# Mutating an antibody Fv against an Anaerolineae protein

The target was the resolvase/invertase-type recombinase catalytic domain-containing protein from Anaerolineae.

Target sequence: MDTKPLTSHEPARYRLLLQGRLSADWNDWLTDFVVAYEGEGQLVVTTITGTVRDQAGLFGLLSYVRDLGVPLIAVEWIN

Starting Fv, numbered sequentially along each chain: VH: QVQLQQSGPELVRPGVSVKISCKGSGYTFTSYYTHWVKQSHAESLEWIGVIFNRKGKTNYNQKFKDKATMTVDISSSTAYLELARLTSEDSAIYYCAREPPGEVFMDYWGQGTLVTVSS VL: DIVMTQTPKFLLVSAGDKVTITCKASQSISDWLTWYQQKPGQSPKLLIYYASDRYTGVPDRFTGSGYGTDFTFTISTVQAEDLAVYFCQQSKSLPRTFGGGTKVEIK

Computed backbone of the complex, before any changes:
């Protein structure tokens, strides 16, 4: 296995999957992340991908997404 | 019966401010975004900005950043647009409209508020 | 800003005619395009979103199509009640921008 174990205090790369379209109106708050869209019409989902500083940073990002009201589908740690 | 009810017409002098209200009913107000749109004439619609009703987070069209202030009062299910230091260029009909989070369209609109700035 | 060029600006048609309105974006907006109808003295009303999806309660005679930069809105059999100004709007990039509108009149 070429990946290191996830730790609570080291940077880690995550991808969030959101239902629907996160409007560009809110991208100012995600400057350190890549916001992308997959699918067409009603099936579009939004991905937010990037590196958080530590686990507290992950939960900060999750709190931000919660405060935008867009449904969260998944959170995935990426090697 | 989703309804956005706006405050009545405003006739004001240059240099004053005006605050327009938009009361939402028939839906869970705090679960939606509210947009504001300016109509200067029949063929001129301009997006002013958006506010998330639950948290009061905003994003403004750069053109209106120094003119407009958007706020909400969740206890009364009311969104507000304040326009500062009015000039004749601010004379227009101003609309509020709601948008579901995760969508990018405005599904219900208020009736509009006419603002007239006279000399 | 993404410029939305809407044509024609004005249509005078007879009841029963087909109306075609086009909207061209200055850069790709994928399918992030909405069509609104504004009847005289009224606020805009949502007709079509995501280029081609008809909003609930909108009659079948209203259709939309397109992807990227070129979009078309059609009224298959225009009725007297369809007298209005029609606007396209893009929501892909900030600021959100509207087309210049198309006034449809019935002779």
């Amino acid at each position: 296995m070429d990946t290191k174990p996830l730790t609570s205090h080291e940077p880690a790369r995550y991808r969030l999957l959101l239902q629907g379209r996160l409007s560009a109106d809110w991208n100012d708050w995600l400057t350190d992340f890549v916001v992308a869209y997959e699918g067409e019409g009603q099936l579009v989902v939004t991905t937010i991908t990037g590196t958080v500083r530590d686990q507290a940073g992950l939960f900060g990002l999750l709190s931000y997404v919660r405060d935008l009201g867009v449904p969260l589908i998944a959170v995935e740690w990426i090697n | 019966q989703v309804q956005l009810q706006q405050s009545g017409p405003e006739l004001v002098r240059p240099g004053v401010s005006v605050k327009i209200s938009c009361k939402g009913s028939g839906y869970t107000f705090t679960s939606y975004y509210t947009h504001w749109v300016k109509q200067s004439h029949a063929e001129s619609l301009e997006w002013i900005g958006v506010i998330f009703n639950r948290k009061g987070k905003t994003n403004y069209n750069q053109k209106f950043k120094d003119k407009a202030t958007m706020t909400v009062d969740i206890s009364s299910s009311t969104a507000y647009l304040e326009l500062a230091r009015l000039t004749s260029e601010d004379s227009a009909i101003y609309y509020c409209a709601r948008e579901p989070p995760g969508e990018v369209f405005m599904d219900y609109w208020g009736q509009g508020t006419l603002v007239t700035v006279s000399s | 800003d993404i410029v939305m060029t809407q044509t024609p600006k004005f249509l005078l048609v007879s009841a029963g005619d087909k109306v075609t309105i086009t909207c061209k974006a200055s850069q790709s907006i994928s399918d992030w395009l909405t069509w609104y109808q504004q009847k005289p003295g009224q606020s805009p009303k949502l007709l079509i979103y995501y280029a081609s999806d008809r909003y609930t309660g909108v009659p079948d005679r209203f259709t939309g199509s397109g992807y990227g930069t070129d979009f078309t809105f059609t009224i298959s059999t225009v009725q007297a009640e369809d007298l209005a100004v029609y606007f396209c709007q893009q929501s892909k990039s900030l600021p959100r921008t509207f087309g210049g509108g198309t006034k449809v009149e019935i002779k």

All structures and binding effects were computed rather than measured.

## Step 1: light Asp31Thr

Light Asp31, in CDR-L1, formed a salt bridge with target Arg21 and hydrogen-bonded to the target's Gly41 backbone. With threonine there, the Fv was predicted to bind worse, and the mutation was dropped. Threonine made no lasting contact, and light Tyr50 lost target Gly41, suggesting that aspartate anchored this region.

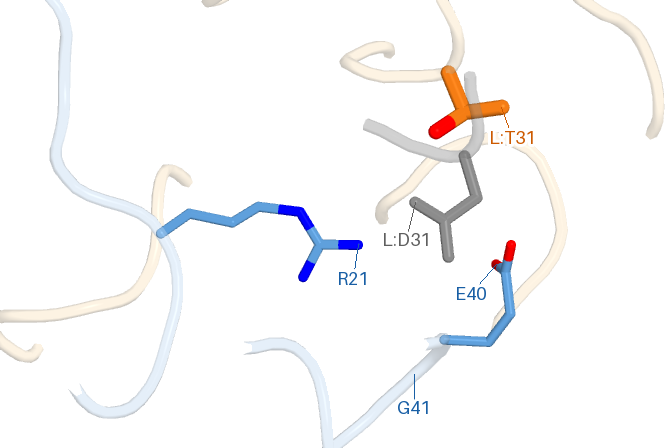
Light Asp31Thr, with the old side chain gray, the new one orange, and target Arg21, Glu40 and Gly41 blue. The close-ups each come from a single predicted structure, whose polar contacts are dashed; only those that persist from model to model count as bonds in the text.

## Step 2: light Asp53Tyr and Arg96Glu

Light Asp53 (CDR-L2) grazed target Gly41 and Gln42, while light Arg96 (CDR-L3) hydrogen-bonded to target Ser23 and paired with target Asp25. Predicted binding hardly changed, and neither mutation was kept. Tyrosine packed against the residues aspartate had grazed, while glutamate held no contact. A gain may have offset a loss.

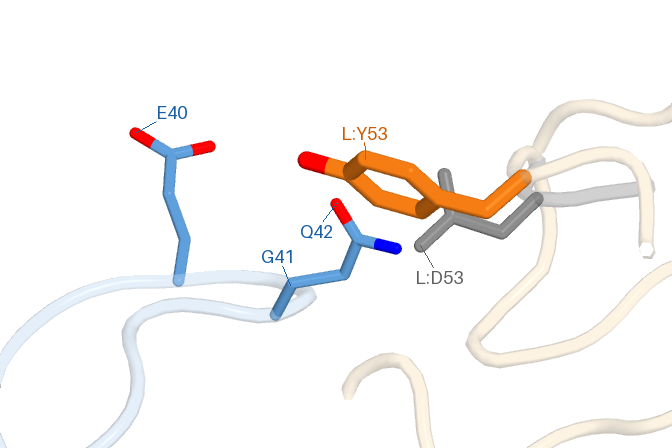
Light Asp53Tyr beside target Glu40, Gly41 and Gln42.

## Step 3: light Trp32Thr

Light Trp32 (CDR-L1) lay against target Arg21 and Tyr37. The threonine variant was predicted to bind far worse and was discarded. It could not be placed reliably on the target, perhaps because a small side chain could not replace the broad aromatic surface.

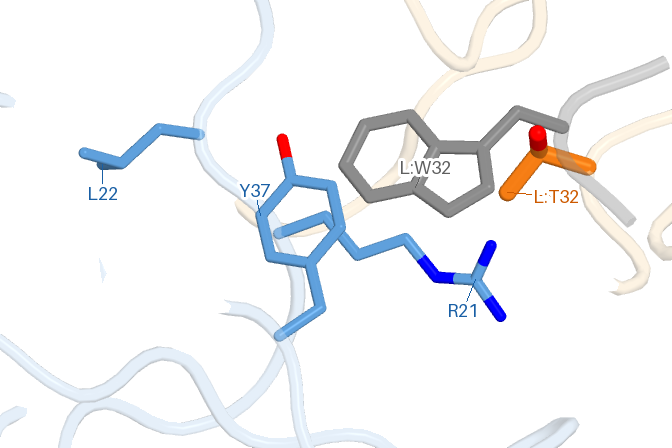
Light Trp32Thr with target Arg21, Leu22 and Tyr37.

## Step 4: light Leu94Ser

Light Leu94 (CDR-L3) rested on target Ala24 and Asp25. With serine, the design was predicted to bind better and became the parent sequence. Serine still touched target Asp25 and added a hydrogen bond to it, so a hydroxyl probably suited this acidic neighbour better than a hydrocarbon did.

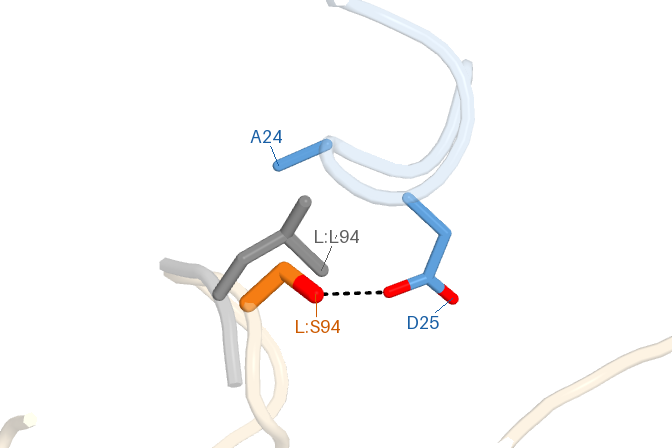
Light Leu94Ser beside target Ala24 and Asp25.

## Step 5: heavy Gly102Arg

Heavy Gly102 (CDR-H3) shared a backbone-to-backbone hydrogen bond with target Arg21. Arginine left predicted binding about the same and was not adopted. The bond, which needs no side chain, survived. New packing on target Pro71 may have balanced heavy Pro101 losing target Val70.

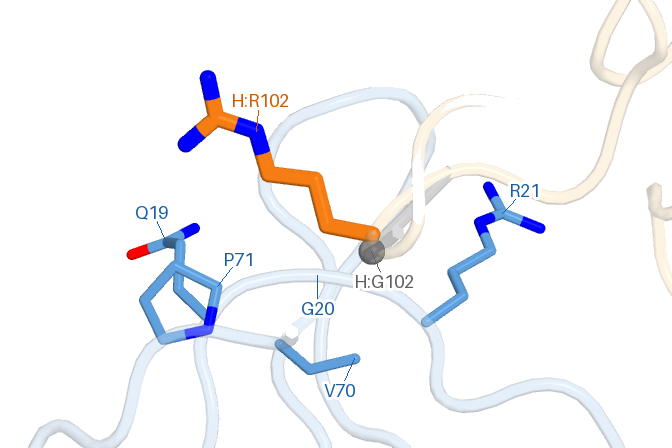
Heavy Gly102Arg near target Arg21, Val70 and Pro71.

## Step 6: heavy Lys55Asn and light Asp53Ser

Heavy Lys55 (CDR-H2) formed a salt bridge with target Asp67, and light Asp53 now hydrogen-bonded to target Gln42. The double mutant was predicted to bind better, and both mutations entered the parent sequence. Asparagine hydrogen-bonded to the target's Asp67 backbone, serine only brushed target Gln42, and heavy Phe52 regained contact with target Gly69. The backbone bond may have helped, as may removing an acid from near the target's Glu40 loop, but neither mutation was tested alone.

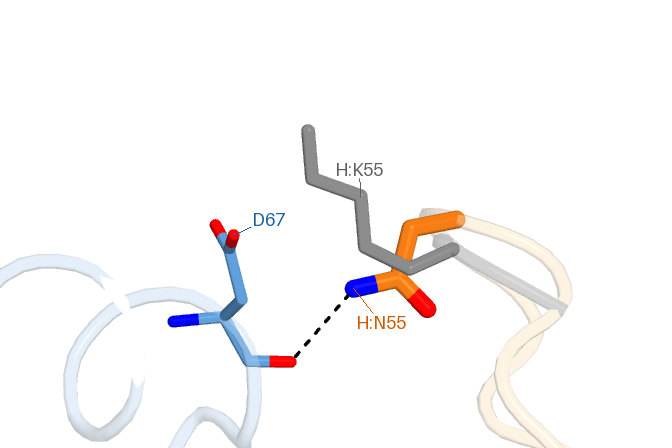
Heavy Lys55Asn beside target Asp67.

## Step 7: heavy Ile51Leu and Phe52Asn

In CDR-H2, heavy Ile51 had no stable target contact, while heavy Phe52 covered target Asp67, Leu68 and Gly69. Better binding was predicted, and both mutations were carried forward. Leucine grazed target Trp26, while asparagine packed on it and took over the bond to the target's Asp67 backbone from heavy Asn55. Heavy Arg54, heavy Lys57 and light Tyr67 gained contacts with target Asp67, Trp29 and Glu40, respectively. The pair may have let the Fv settle more snugly.

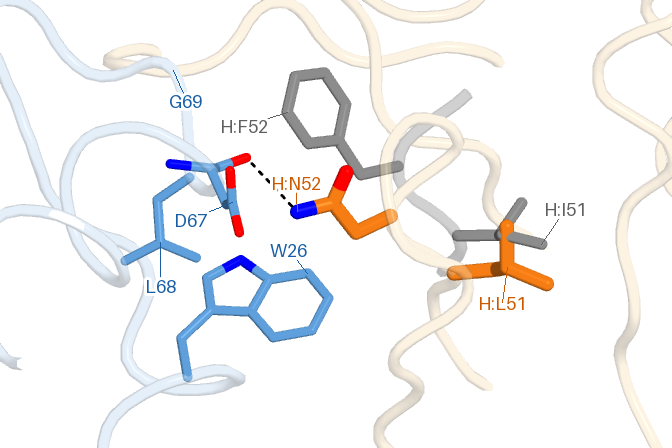
Heavy Ile51Leu and Phe52Asn with target Trp26, Asp67, Leu68 and Gly69.

## Step 8: heavy Tyr33Ala

Heavy Tyr33 (CDR-H1) packed against target Trp26 and Leu68 and hydrogen-bonded to the latter's backbone. The alanine variant, predicted to bind worse, was set aside. Alanine no longer reached this hydrophobic patch, and new contacts between heavy Asn55 and target Asp67 apparently could not compensate.

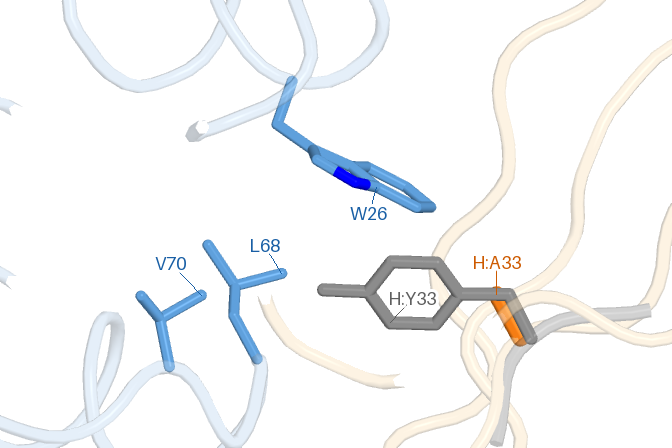
Heavy Tyr33Ala near target Trp26, Leu68 and Val70.

## Step 9: heavy Asn55Glu and Val104His

Heavy Asn55 lightly touched target Asp67, and heavy Val104 (CDR-H3) sat against target Arg21 and Ser23. Predicted binding was far worse, so the parent sequence stood. Histidine kept valine's contacts and hydrogen-bonded to the target's Arg21 backbone, while glutamate put a negative charge beside target Asp67. Repulsion was a plausible cause, although histidine's bulk could also have contributed.

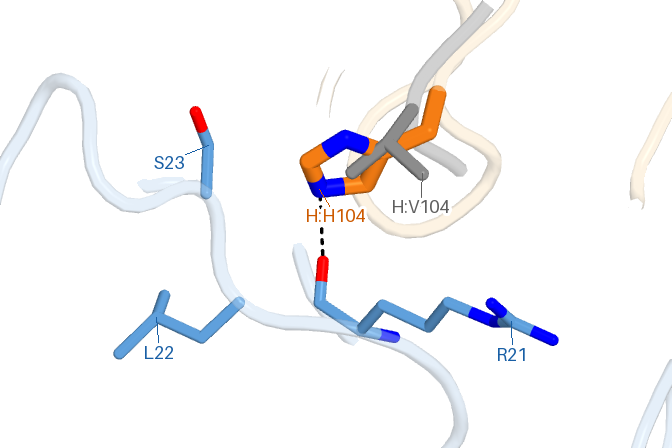
Heavy Val104His with target Arg21, Leu22 and Ser23.

## Step 10: light Arg96Trp

Light Arg96 still engaged target Ser23 and Asp25. The tryptophan variant was predicted to bind worse and was dropped. Tryptophan hydrogen-bonded to target Asp25, but the salt bridge and the bond to target Ser23 vanished, as did packing by light Ser94. Those losses probably mattered, though charge alone was an uncertain explanation, since glutamate had been tolerated alongside light Asp53Tyr.

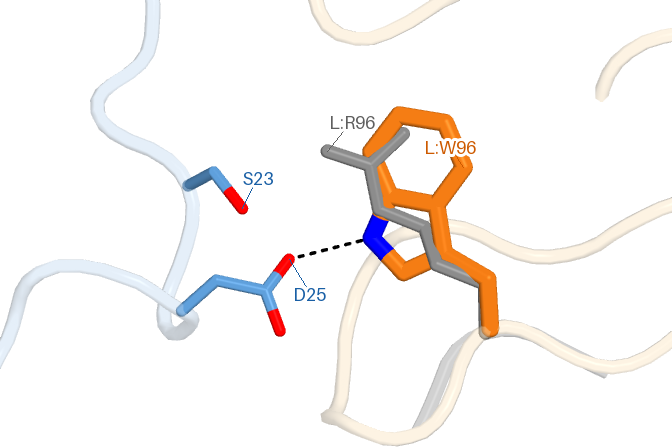
Light Arg96Trp beside target Ser23 and Asp25.

## Step 11: heavy Pro101Leu

Heavy Pro101 (CDR-H3) rested on target Gly69 and Val70. Leucine gave worse predicted binding and was not kept. It shifted onto target Leu68 and Gly69, while heavy Tyr33 lost its packing on target Leu68. Leucine may have crowded the tyrosine or loosened a loop that proline had stiffened.

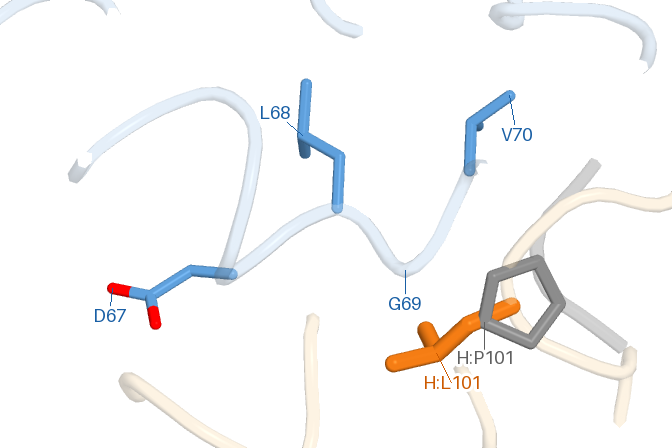
Heavy Pro101Leu near target Leu68, Gly69 and Val70.

## Step 12: heavy Tyr33Leu and Gly102Leu

Heavy Tyr33 held target Trp26 and Leu68, and heavy Gly102 bonded to the target's Arg21 backbone. This pair was predicted to bind far worse and was rejected. Heavy Leu102 kept the bond and packed on target Gly20 through Leu22 and Val70, but heavy Leu33 retained only target Trp26. Losing tyrosine likely hurt, as in step 8, while the other mutation's share remained unclear.

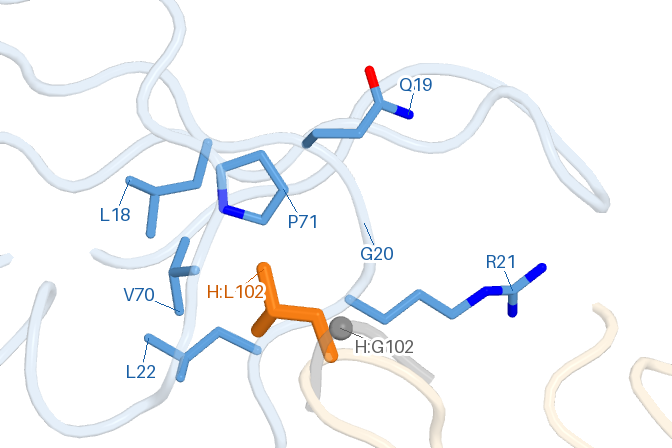
Heavy Gly102Leu with target Gly20, Arg21, Leu22 and Val70.

## Step 13: light Asp31Ser

Light Asp31 still linked target Arg21 and Gly41. Worse binding was predicted with serine, so aspartate stayed. Serine merely skimmed target Arg21 and Glu40, and light Tyr49 and Tyr67 lost their packing. As with threonine, a neutral hydroxyl seemed a poor substitute for the carboxylate.

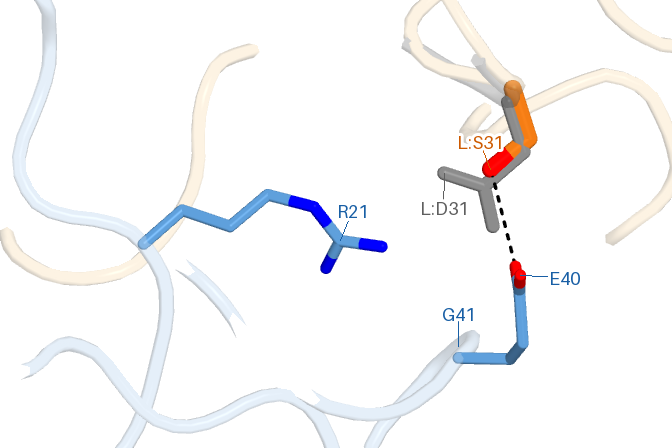
Light Asp31Ser beside target Arg21, Glu40 and Gly41.

## Step 14: light Asp31Lys and Tyr49Lys

Light Asp31 paired with target Arg21, while light Tyr49, in the framework, packed against target Gln42 and hydrogen-bonded to it. With both lysines, the Fv was predicted to bind far worse and was discarded. No dependable binding arrangement emerged, though replacing target Arg21's partner with a positive charge plausibly caused repulsion.

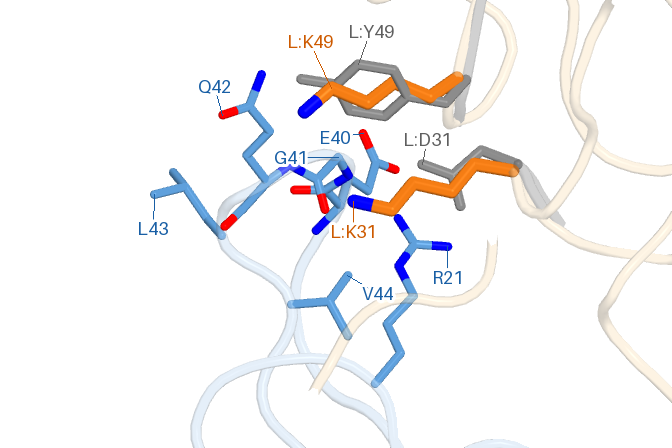
Light Asp31Lys and Tyr49Lys overlaid on the parent's pose, with target Arg21 and Glu40 through Val44.

## Step 15: heavy Tyr33Asn and light Ser94Leu

Heavy Tyr33 contacted target Trp26 and Leu68, and light Ser94 hydrogen-bonded to target Asp25. The prediction was for far worse binding, and neither mutation was retained. Asparagine scarcely reached target Trp26, and leucine returned to target Ala24 and Asp25 without the hydrogen bond. Steps 4 and 8 suggested that both changes were costly.

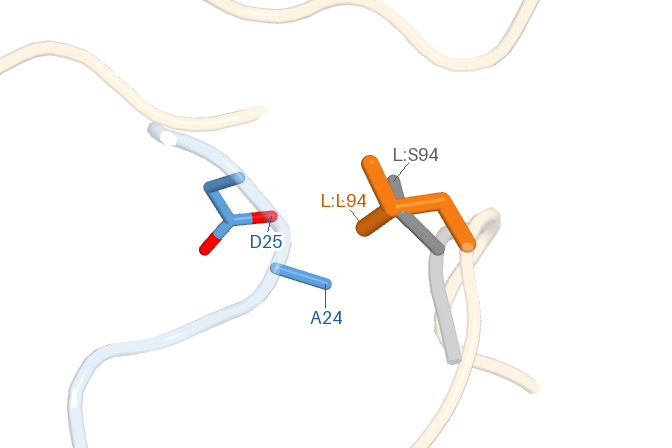
Light Ser94Leu beside target Ala24 and Asp25.

## Step 16: heavy Arg54Pro and Glu103Arg

Heavy Arg54 (CDR-H2) leaned on target Asp67, while heavy Glu103 (CDR-H3) grazed target Arg21. The variant was predicted to bind about as well as the parent sequence, which stayed. Proline only brushed target Asp67, as arginine did target Arg21 and Gln42, suggesting that both positions were peripheral.

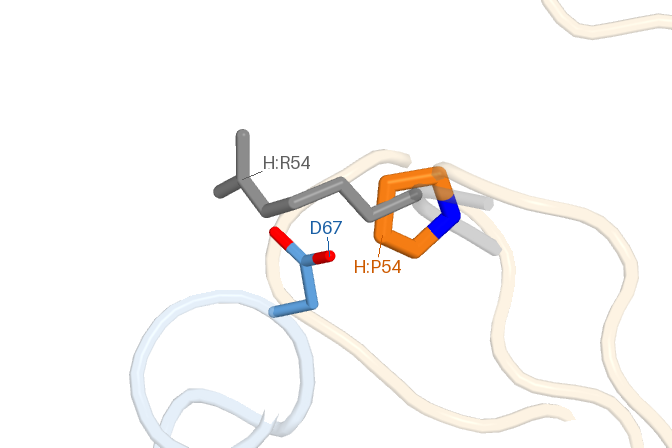
Heavy Arg54Pro near target Asp67.

## Step 17: light Tyr49Gln

Light Tyr49 gave target Gln42 packing and a hydrogen bond. Glutamine made little difference to predicted binding and was not adopted. It kept only a glancing contact there, so the tyrosine's interactions probably contributed little.

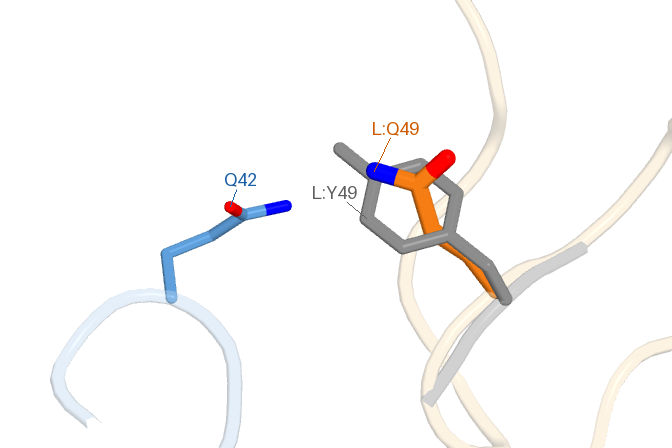
Light Tyr49Gln beside target Gln42.

## Step 18: heavy Tyr33Phe and light Asp31Pro

Heavy Tyr33 engaged target Trp26 and Leu68, and light Asp31 held target Arg21 and Gly41. Far worse binding was predicted, and the pair was dropped. Phenylalanine preserved the packing but lacked the hydroxyl for the backbone bond, while proline made no lasting contact. Losing aspartate probably hurt again, leaving the hydroxyl's own value unresolved.

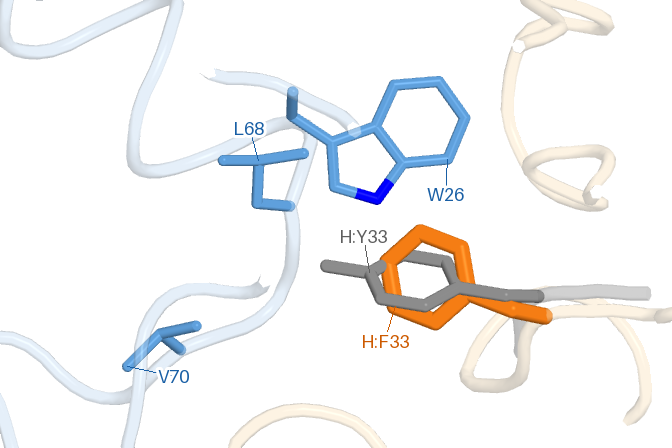
Heavy Tyr33Phe with target Trp26, Leu68 and Val70.

## The resulting design

The best design came from step 7 and carried heavy Ile51Leu, Phe52Asn and Lys55Asn with light Asp53Ser and Leu94Ser. It was predicted to bind far better than the starting Fv, with a confidently modelled interface.

Final sequence: VH: QVQLQQSGPELVRPGVSVKISCKGSGYTFTSYYTHWVKQSHAESLEWIGVLNNRNGKTNYNQKFKDKATMTVDISSSTAYLELARLTSEDSAIYYCAREPPGEVFMDYWGQGTLVTVSS VL: DIVMTQTPKFLLVSAGDKVTITCKASQSISDWLTWYQQKPGQSPKLLIYYASSRYTGVPDRFTGSGYGTDFTFTISTVQAEDLAVYFCQQSKSSPRTFGGGTKVEIK

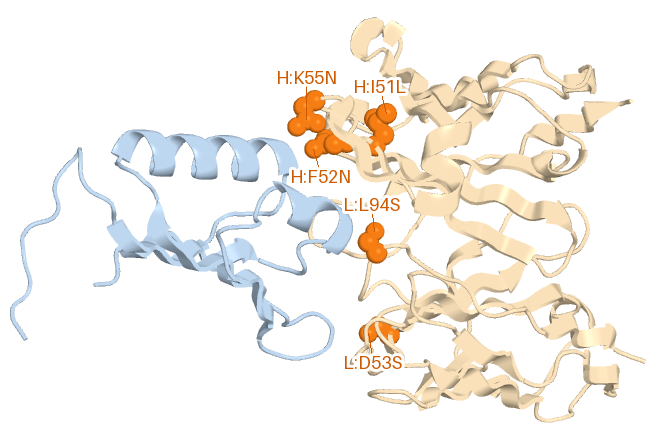
The final complex, with the target pale blue, the binder pale orange and side chains that differ from the start as orange spheres.

## What this target wants from a binder

Around target Arg21, the predictions favored an acid at light 31 and a large aromatic at light 32. At target Asp25, they favored a small hydrogen-bond donor at light 94, and arginine over tryptophan at light 96. The patch of target Trp26 and Leu68 through Val70 was best served by tyrosine at heavy 33 and proline at heavy 101. Near target Asp67, asparagines at heavy 52 and 55 were favored, though only in combination with heavy Leu51 and light Ser53, respectively.

Heavy 54, 102 and 103 and light 49 each tolerated a substitution without predicted gain. The predictions argued against removing the charge at light 31, shrinking the aromatics at light 32 or heavy 33, returning leucine to light 94 and, less certainly, placing an acid beside target Asp67.